# Changing a nanobody against a homeodomain-like protein

The target was a homeodomain-like protein from Blyttiomyces helicus.

Target sequence: MAIPEDTPLYDVLAPAEVQTCSALRIQPELYLHIKERVLSEVPKSRFKKVDTKKWFRIDVNKVGVLYDWFRFLGWIPSDDEWTLP

Starting nanobody (both chains numbered sequentially as shown): QVQLVESGGGSVQAGGSLRLSCAASGTDLELMIAGWFRQAPGKEREGVAALLPILNITYYADSVKGRFTVSLDNAKNTVYLQMNSLKPEDTALYYCAAMDLDDDGDDDNGGERYWGQGTQVTVSA

Predicted structure:
């Protein structure tokens, strides 16, 4: 799916994130909503992949891919890396 | 048993190039997320570049964007990091990593991230 340059929030995305949105067939606004919601939760509570699938009203497979991607990048801690306040 | 073996590190002067290789066994990288991390002395390990081949998704850290390229050779089951225009700040131990896309819906956190042994890159001014 092509993401036009005049799409809302396009300028907020890194080029790789535009590619991610195109590959998953999601709009930048939805991608950023998912990213913000998931990553803002990291310092607040422990959660699992299955929990994130319940947070959004979209295809759970797309949320699962984003979860795995964020975890690989180190943005979501692995089980033994969690530190909570 | 998944094994990742890095090679291609070494010493180079600023402005030079190196290509790191990470050969995988016990898994097919085409079906995984794969990429490169680095850790300089006294710093935390950071993600450098990554790809998810089945969806053609890539990631690059801002500090390496435009200079580094991550790629996969399916026939060799090997992920590469082409590093151009190297700077002293790129000096670090570079690690290959790979992770399964595991989406079975249970209380899992997904697949484990596998690590290579690391290969040293040193860039002199």
């Amino acid at each position: 799916m092509a993401i036009p340059e005049d799409t809302p929030l396009y300028d907020v995305l890194a080029p790789a994130e535009v590619q991610t949105c195109s590959a998953l067939r999601i709009q930048p606004e939805l991608y950023l909503h998912i990213k913000e919601r998931v990553l803002s939760e990291v310092p607040k509570s422990r959660f699992k992949k299955v929990d994130t699938k319940k947070w959004f009203r979209i295809d759970v497979n797309k949320v699962g891919v984003l979860y795995d991607w964020f975890r690989f990048l180190g943005w979501i801690p692995s089980d033994d890396e969690w530190t909570l306040p | 048993q998944v094994q990742l073996v890095e090679s291609g590190g070494g010493s180079v002067q600023a402005g030079g190039s190196l290509r790191l290789s990470c050969a995988a066994s016990g898994t097919d990288l085409e079906l995984m997320i794969a990429g490169w991390f680095r850790q300089a002395p006294g710093k935390e390990r950071e993600g450098v570049a990554a790809l998810l081949p089945i969806l053609n998704i890539t990631y690059y850290a801002d500090s390496v964007k435009g200079r580094f390229t991550v790629s996969l050779d399916n026939a060799k089951n090997t992920v590469y990091l082409q590093m151009n225009s190297l700077k002293p700040e790129d000096t670090a131990l570079y690690y290959c990593a790979a992770m399964d896309l595991d989406d079975d819906g249970d209380d899992d956190n997904g697949g484990e991230r596998y690590w290579g042994q690391g290969t040293q890159v040193t860039v002199s001014a």

All structures and effects on binding reported here came from computation, and none was measured in the laboratory.

## L55N and D106I

With L55N in CDR2 and D106I in CDR3, computed binding went up, and this mutant became the running best. The binder's Leu55 had rested against target Val65; Asn55 kept that contact and also reached Leu24. Nearby, binder Ile57 traded target Ala23 for Leu24, and binder Thr58 gained a backbone hydrogen bond to target Gln19.

In CDR3, Asp106 had only grazed target Val50, and Ile106 found no lasting partner. The rearrangement in CDR2 was a plausible source of the gain, but neither change was tested alone.

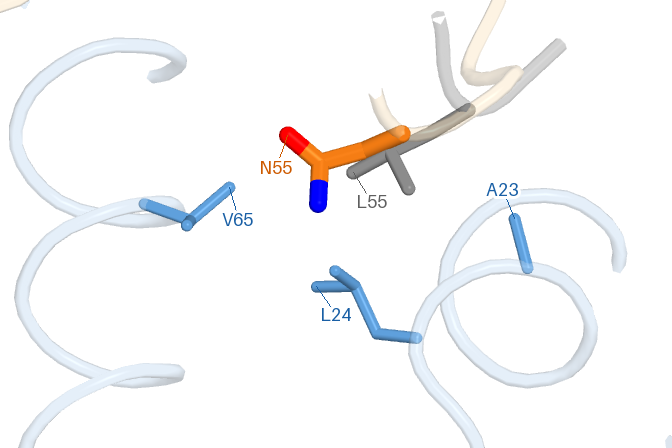
L55N near target Ala23, Leu24 and Val65, with the old side chain in gray, the new one in orange and the target's residues in blue. Here and below, any dashes link polar atoms that lie close in one sampled model; only those that persist from model to model count as bonds in the text.

## G35D and I57V

Pairing G35D in CDR1 with I57V in CDR2 sent computed binding far down, and both were discarded. Binder Gly35 had sat at the edge of target Phe72, while Ile57 had lain against target Thr20, Leu24 and Trp69. The mutant could not be placed reliably on the target. A charge beside an aromatic ring or a shorter side chain in a largely nonpolar patch could each have been costly.

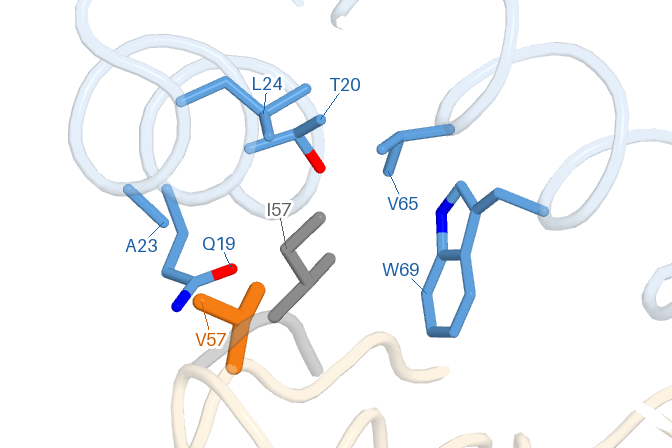
I57V, overlaid on the earlier design's pose, with target Gln19, Thr20, Ala23, Leu24, Val65 and Trp69.

## I57L

The I57L mutant outperformed the running best in silico and took its place. Binder Leu57 touched the same target residues as isoleucine had: Thr20, Leu24 and Trp69. The two side chains are equal in size and similarly hydrophobic, but leucine branches one carbon farther from the backbone. With the partners unchanged, a better fit of shape was the likely explanation.

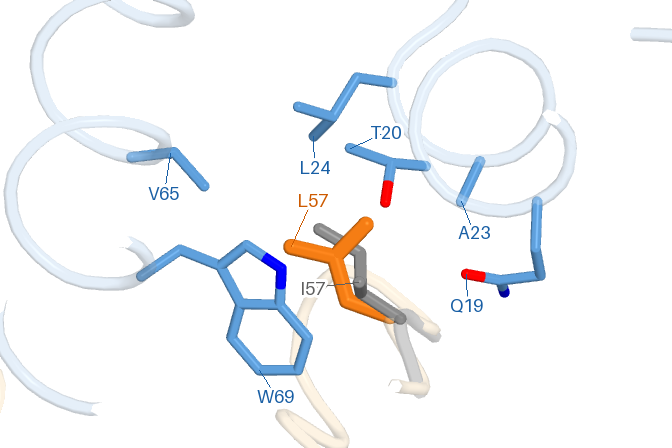
I57L among target Thr20, Ala23, Leu24 and Trp69.

## M99F

After M99F in CDR3, computed binding stayed about level, so methionine was retained. Both the binder's Met99 and its replacement lay against target Asp68, Arg71 and Phe72. An aromatic ring can pair well with another ring or with arginine, but the flexible methionine apparently covered this surface just as well.

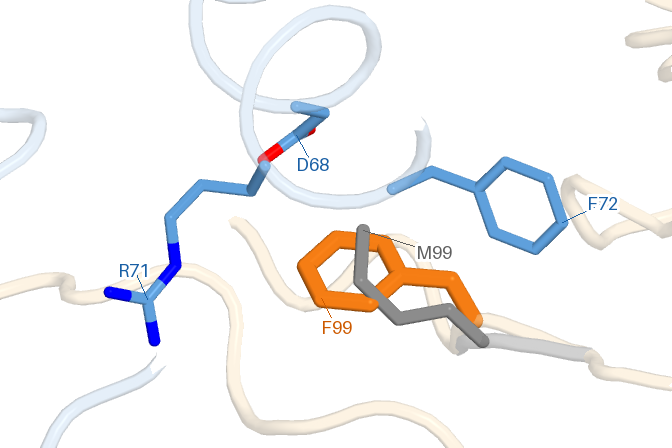
M99F beside target Asp68, Arg71 and Phe72.

## N56Q

N56Q in CDR2 made no appreciable difference in silico and was not kept. Binder residue 56 hydrogen-bonded to target Gln19 through its backbone before and after, which may be why a longer side chain mattered little. A salt bridge appeared elsewhere, between binder Asp103 and target Lys53, without an evident benefit.

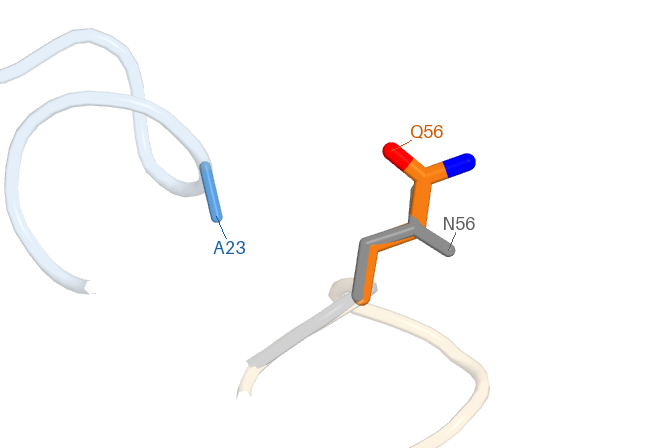
N56Q near target Ala23.

## T58I

The T58I mutant, also in CDR2, roughly matched the running best in silico and did not replace it. The backbone hydrogen bond from binder residue 58 to target Gln19 survived, so the threonine hydroxyl appeared dispensable. Binder Met99 lost its contact with target Arg71 at no clear net cost.

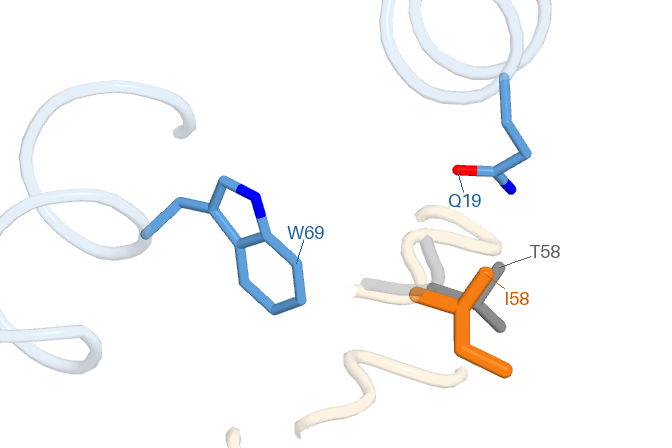
T58I with target Gln19 and Trp69.

## G110D

Computed binding held steady with G110D in CDR3, and glycine stayed. Binder Gly110 had only brushed target Tyr67 and Asp68. Asp110 leaned on target Tyr67 and Arg71, making a hydrogen bond to the first and a salt bridge with the second, and binder Arg113 gained a hydrogen bond to the backbone of Arg71.

However, the new carboxylate also sat close to target Asp79. Repulsion between like charges, along with the cost of stripping water from the aspartate, may have cancelled the gains.

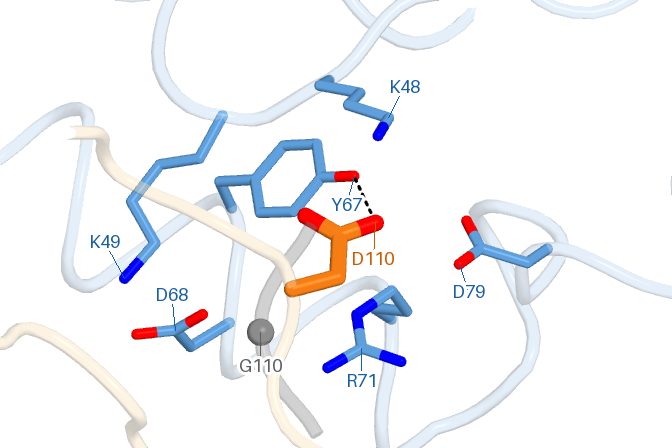
G110D among target Lys49, Tyr67, Asp68, Arg71 and Asp79.

## N55Y and L101F

A mutant carrying N55Y in CDR2 and L101F in CDR3 underperformed in silico and was set aside. Binder Tyr55 met target Leu24 and Val65, as asparagine had, and binder Phe101 met target Asp68, as leucine had. The rings thus added bulk without finding new partners. The contacts did not explain the drop or show which change caused it.

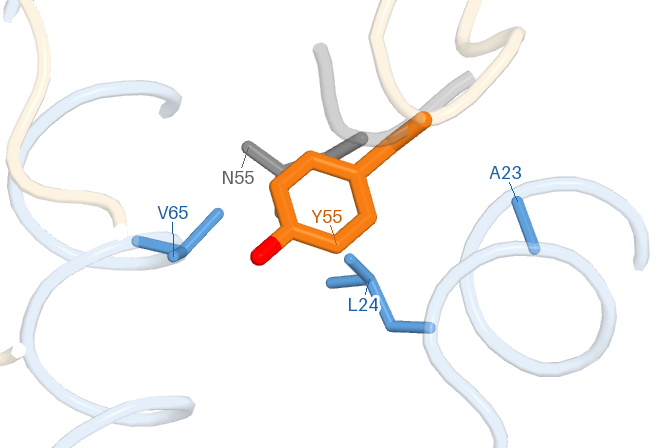
N55Y next to target Ala23, Leu24 and Val65.

## L57T

With L57T alone, computed binding went down steeply, so leucine remained. Binder Thr57 still touched target Thr20 and Trp69 but no longer reached Leu24. Binder Asn55 also lost contact with target Val65, and binder Gly111 lost its backbone hydrogen bond to target Arg71. Threonine is shorter and more polar than leucine, and it probably left this patch underfilled, unsettling other parts of the interface.

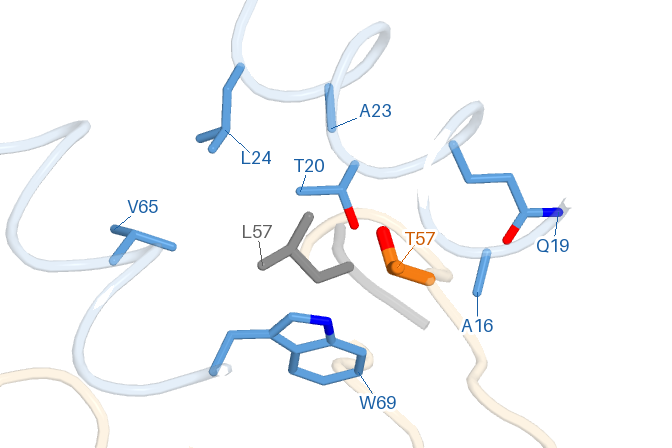
L57T surrounded by target Thr20, Ala23, Leu24, Val65 and Trp69.

## A34L

A34L in CDR1 brought computed binding down and was dropped. Whether alanine or leucine, binder residue 34 made only glancing contact with target Phe72, so the interface offered no explanation. This position usually faces into a nanobody's core, where a larger side chain might have disturbed the support for neighboring contact residues.

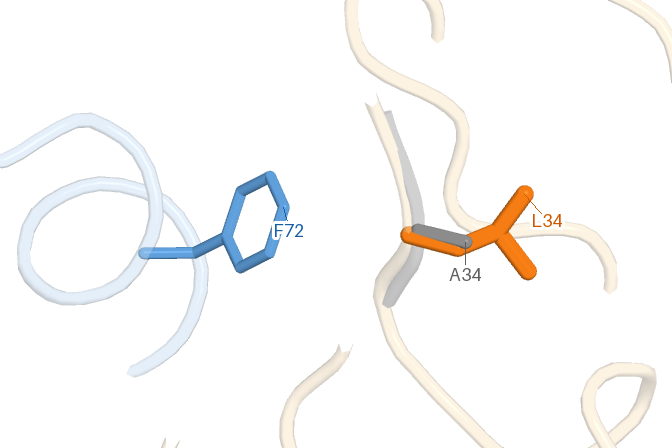
A34L near target Phe72.

## A34Y, N55M and A97M

Combining A34Y, N55M and A97M, one in each CDR, gave a mutant that fell far behind the running best in silico. None was kept. Beforehand, binder Ala97 had sat against target Phe72, Ala34 had skimmed the same ring, and Asn55 had touched target Leu24 and Val65. No dependable model of the new complex emerged. Enlarging both alanines could have crowded the region around Phe72, although a role for Met55 could not be excluded.

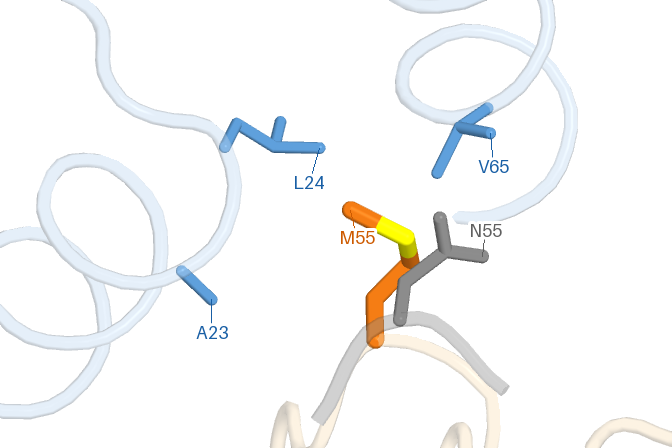
N55M with target Ala23, Leu24 and Val65.

## L57F, G110Q and R113W

Computed binding went down sharply when L57F in CDR2 was joined by G110Q and R113W in CDR3, and the running best stood. The mutant's position on the target was uncertain, leaving only the old contacts as a guide.

Binder Arg113 had lain against target Phe72, hydrogen-bonded to its backbone and formed a salt bridge with Glu81, a pairing that tryptophan cannot make. Phe57 may also have been too bulky for leucine's place by target Thr20, Leu24 and Trp69, while Gln110 added a side chain near target Tyr67 and Asp68. Their effects could not be separated.

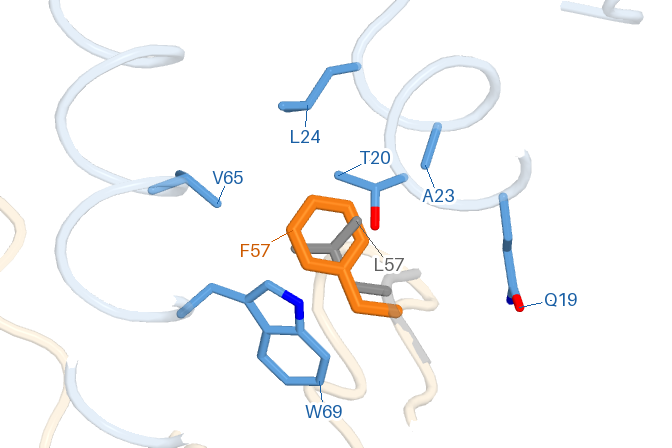
L57F among target Thr20, Leu24, Val65 and Trp69.

## L57K and L101M

The mutant with L57K in CDR2 and L101M in CDR3 underperformed by a wide margin in silico and was rejected. It had no trustworthy bound structure. Lysine brought a charge to the binder position that had covered target Thr20, Leu24 and Trp69, a likely liability in light of L57T. Replacing binder Leu101, which had rested on target Asp68, may have contributed too.

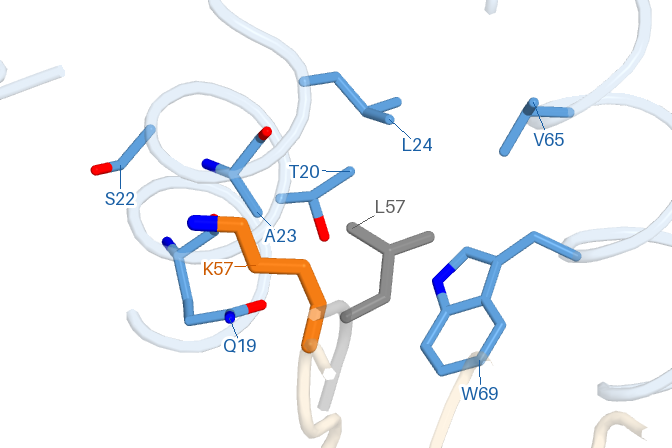
L57K, superimposed on the earlier design's pose, with target Thr20, Ser22, Leu24 and Trp69.

## A34R

A34R lowered computed binding, and alanine stayed in CDR1. Like alanine, binder Arg34 had only marginal contact with target Phe72, so the contacts again left the loss unexplained. Since both hydrophobic leucine and charged arginine had underperformed here, size seemed a more likely problem than polarity.

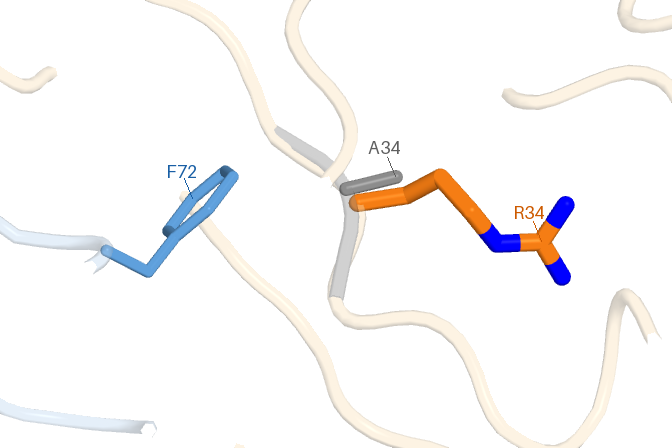
A34R beside target Phe72.

## T58I, Y59R and A98R

Together, T58I and Y59R in CDR2 and A98R in CDR3 drove computed binding far down, and the mutant was abandoned. Its placement was too uncertain to read new contacts. Binder Tyr59 had covered target Ala16, Trp69 and Leu73, a nonpolar surface better suited to a ring than to a charge, and binder Ala98 had been at the fringe of target Phe72. Because T58I alone had been neutral, suspicion fell on one or both arginines.

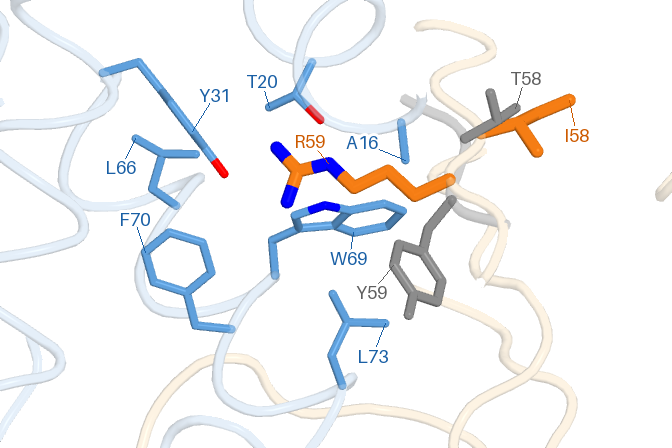
Y59R and T58I, laid over the earlier design's pose, with target Ala16, Thr20, Trp69 and Leu73.

## G35W, A50F and T58F

Introducing G35W in CDR1 with A50F and T58F in CDR2 caused a large fall in computed binding, and none was carried forward. Binder Ala50 had fitted against target Trp69 and Phe72, Gly35 had bordered Phe72, and Thr58 had made its backbone hydrogen bond to target Gln19. The mutant yielded no reliable complex. The small residues at 35 and 50 may have left room for the target's own rings, though no change was isolated.

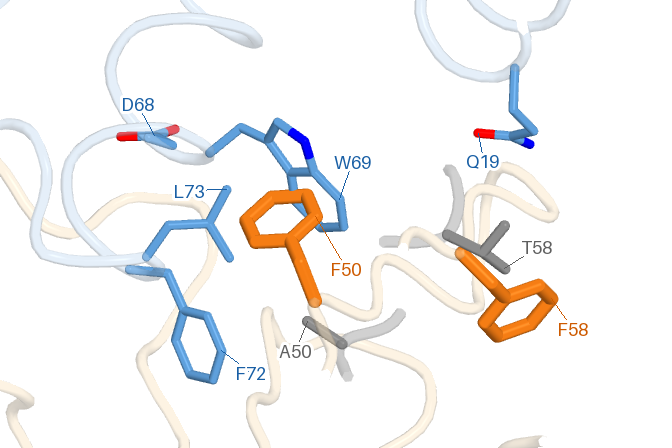
A50F and T58F, overlaid on the earlier design's pose, with target Gln19, Asp68, Trp69, Phe72 and Leu73.

## L52F, T58I and D108E

With L52F and T58I in CDR2 and D108E in CDR3, the mutant outperformed the running best in silico, and all three changes were kept. Binder Leu52 had touched target Trp69, whereas the broader Phe52 spanned both Trp69 and Val65. Binder Ile58 preserved the backbone hydrogen bond to target Gln19.

In CDR3, Asp108 had just skirted target Lys49, and Glu108 made no persistent contact. Elsewhere, binder Asp104 settled against target Val50, while binder Asn55 lost target Leu24. The wider hydrophobic coverage by Phe52 was a plausible cause, but the gain could be assigned only to the combination.

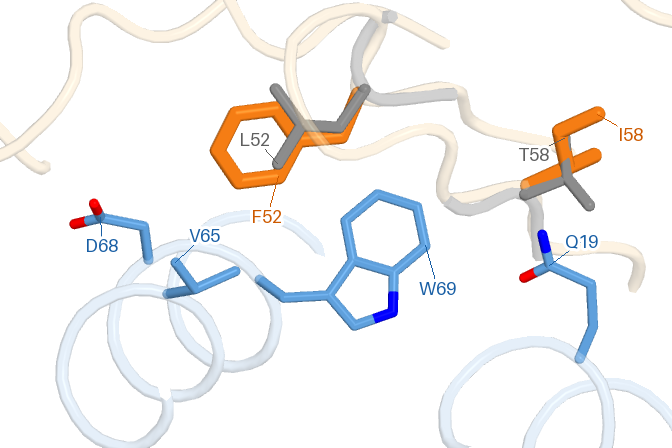
T58I and L52F with target Gln19, Val65, Asp68 and Trp69.

## The resulting design

The overall best design carried L52F, L55N, I57L, T58I, D106I and D108E. It far outperformed the starting nanobody in silico, and its interface was predicted with confidence.

Final sequence: QVQLVESGGGSVQAGGSLRLSCAASGTDLELMIAGWFRQAPGKEREGVAALFPINNLIYYADSVKGRFTVSLDNAKNTVYLQMNSLKPEDTALYYCAAMDLDDDGIDENGGERYWGQGTQVTVSA

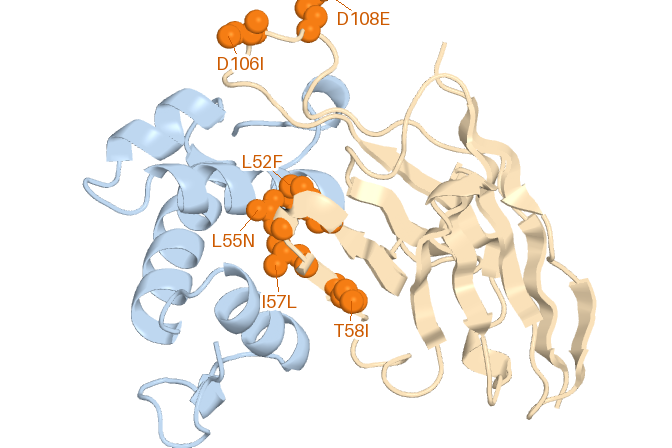
The whole final complex, with the target in pale blue, the binder in pale orange and the side chains that differ from the start as orange spheres.

## What this target wants from a binder

The predictions favored hydrophobic coverage of the target's helical surface around Trp69 and Phe72. Binder Ile33, Phe37, Ala50, Phe52, Leu57, Tyr59, Ala97 and Met99 supplied it. The clearest preference was at position 57, where leucine surpassed isoleucine and threonine fell far short. Aromatic rings at 52 and 59 belonged to the best design, though neither position was changed alone, and position 99 accepted methionine or phenylalanine.

Around this center, the modelled hydrogen bonds relied largely on the backbone: binder residues 56 and 58 bonded to target Gln19, binder Asp102 to target Lys49 and Asp68, and binder Gly111 to target Arg71. Position 56 tolerated asparagine or glutamine, and 58 threonine or isoleucine. Acidic binder Asp104 and Glu112 paired with target Lys53 and Arg71, respectively, while binder Arg113 held both the side chain and the backbone of target Phe72 within reach.

The predictions argued against a short polar residue at binder position 57 and a large one at 34. Less certainly, since the changes came in groups, they disfavored enlarging the small residues at 35, 50, 97 and 98, putting a charge at 57 or 59, adding rings at 55 and 101, and replacing Arg113. Extra salt bridges did not by themselves raise computed binding, whereas reshaping a single hydrophobic side chain did.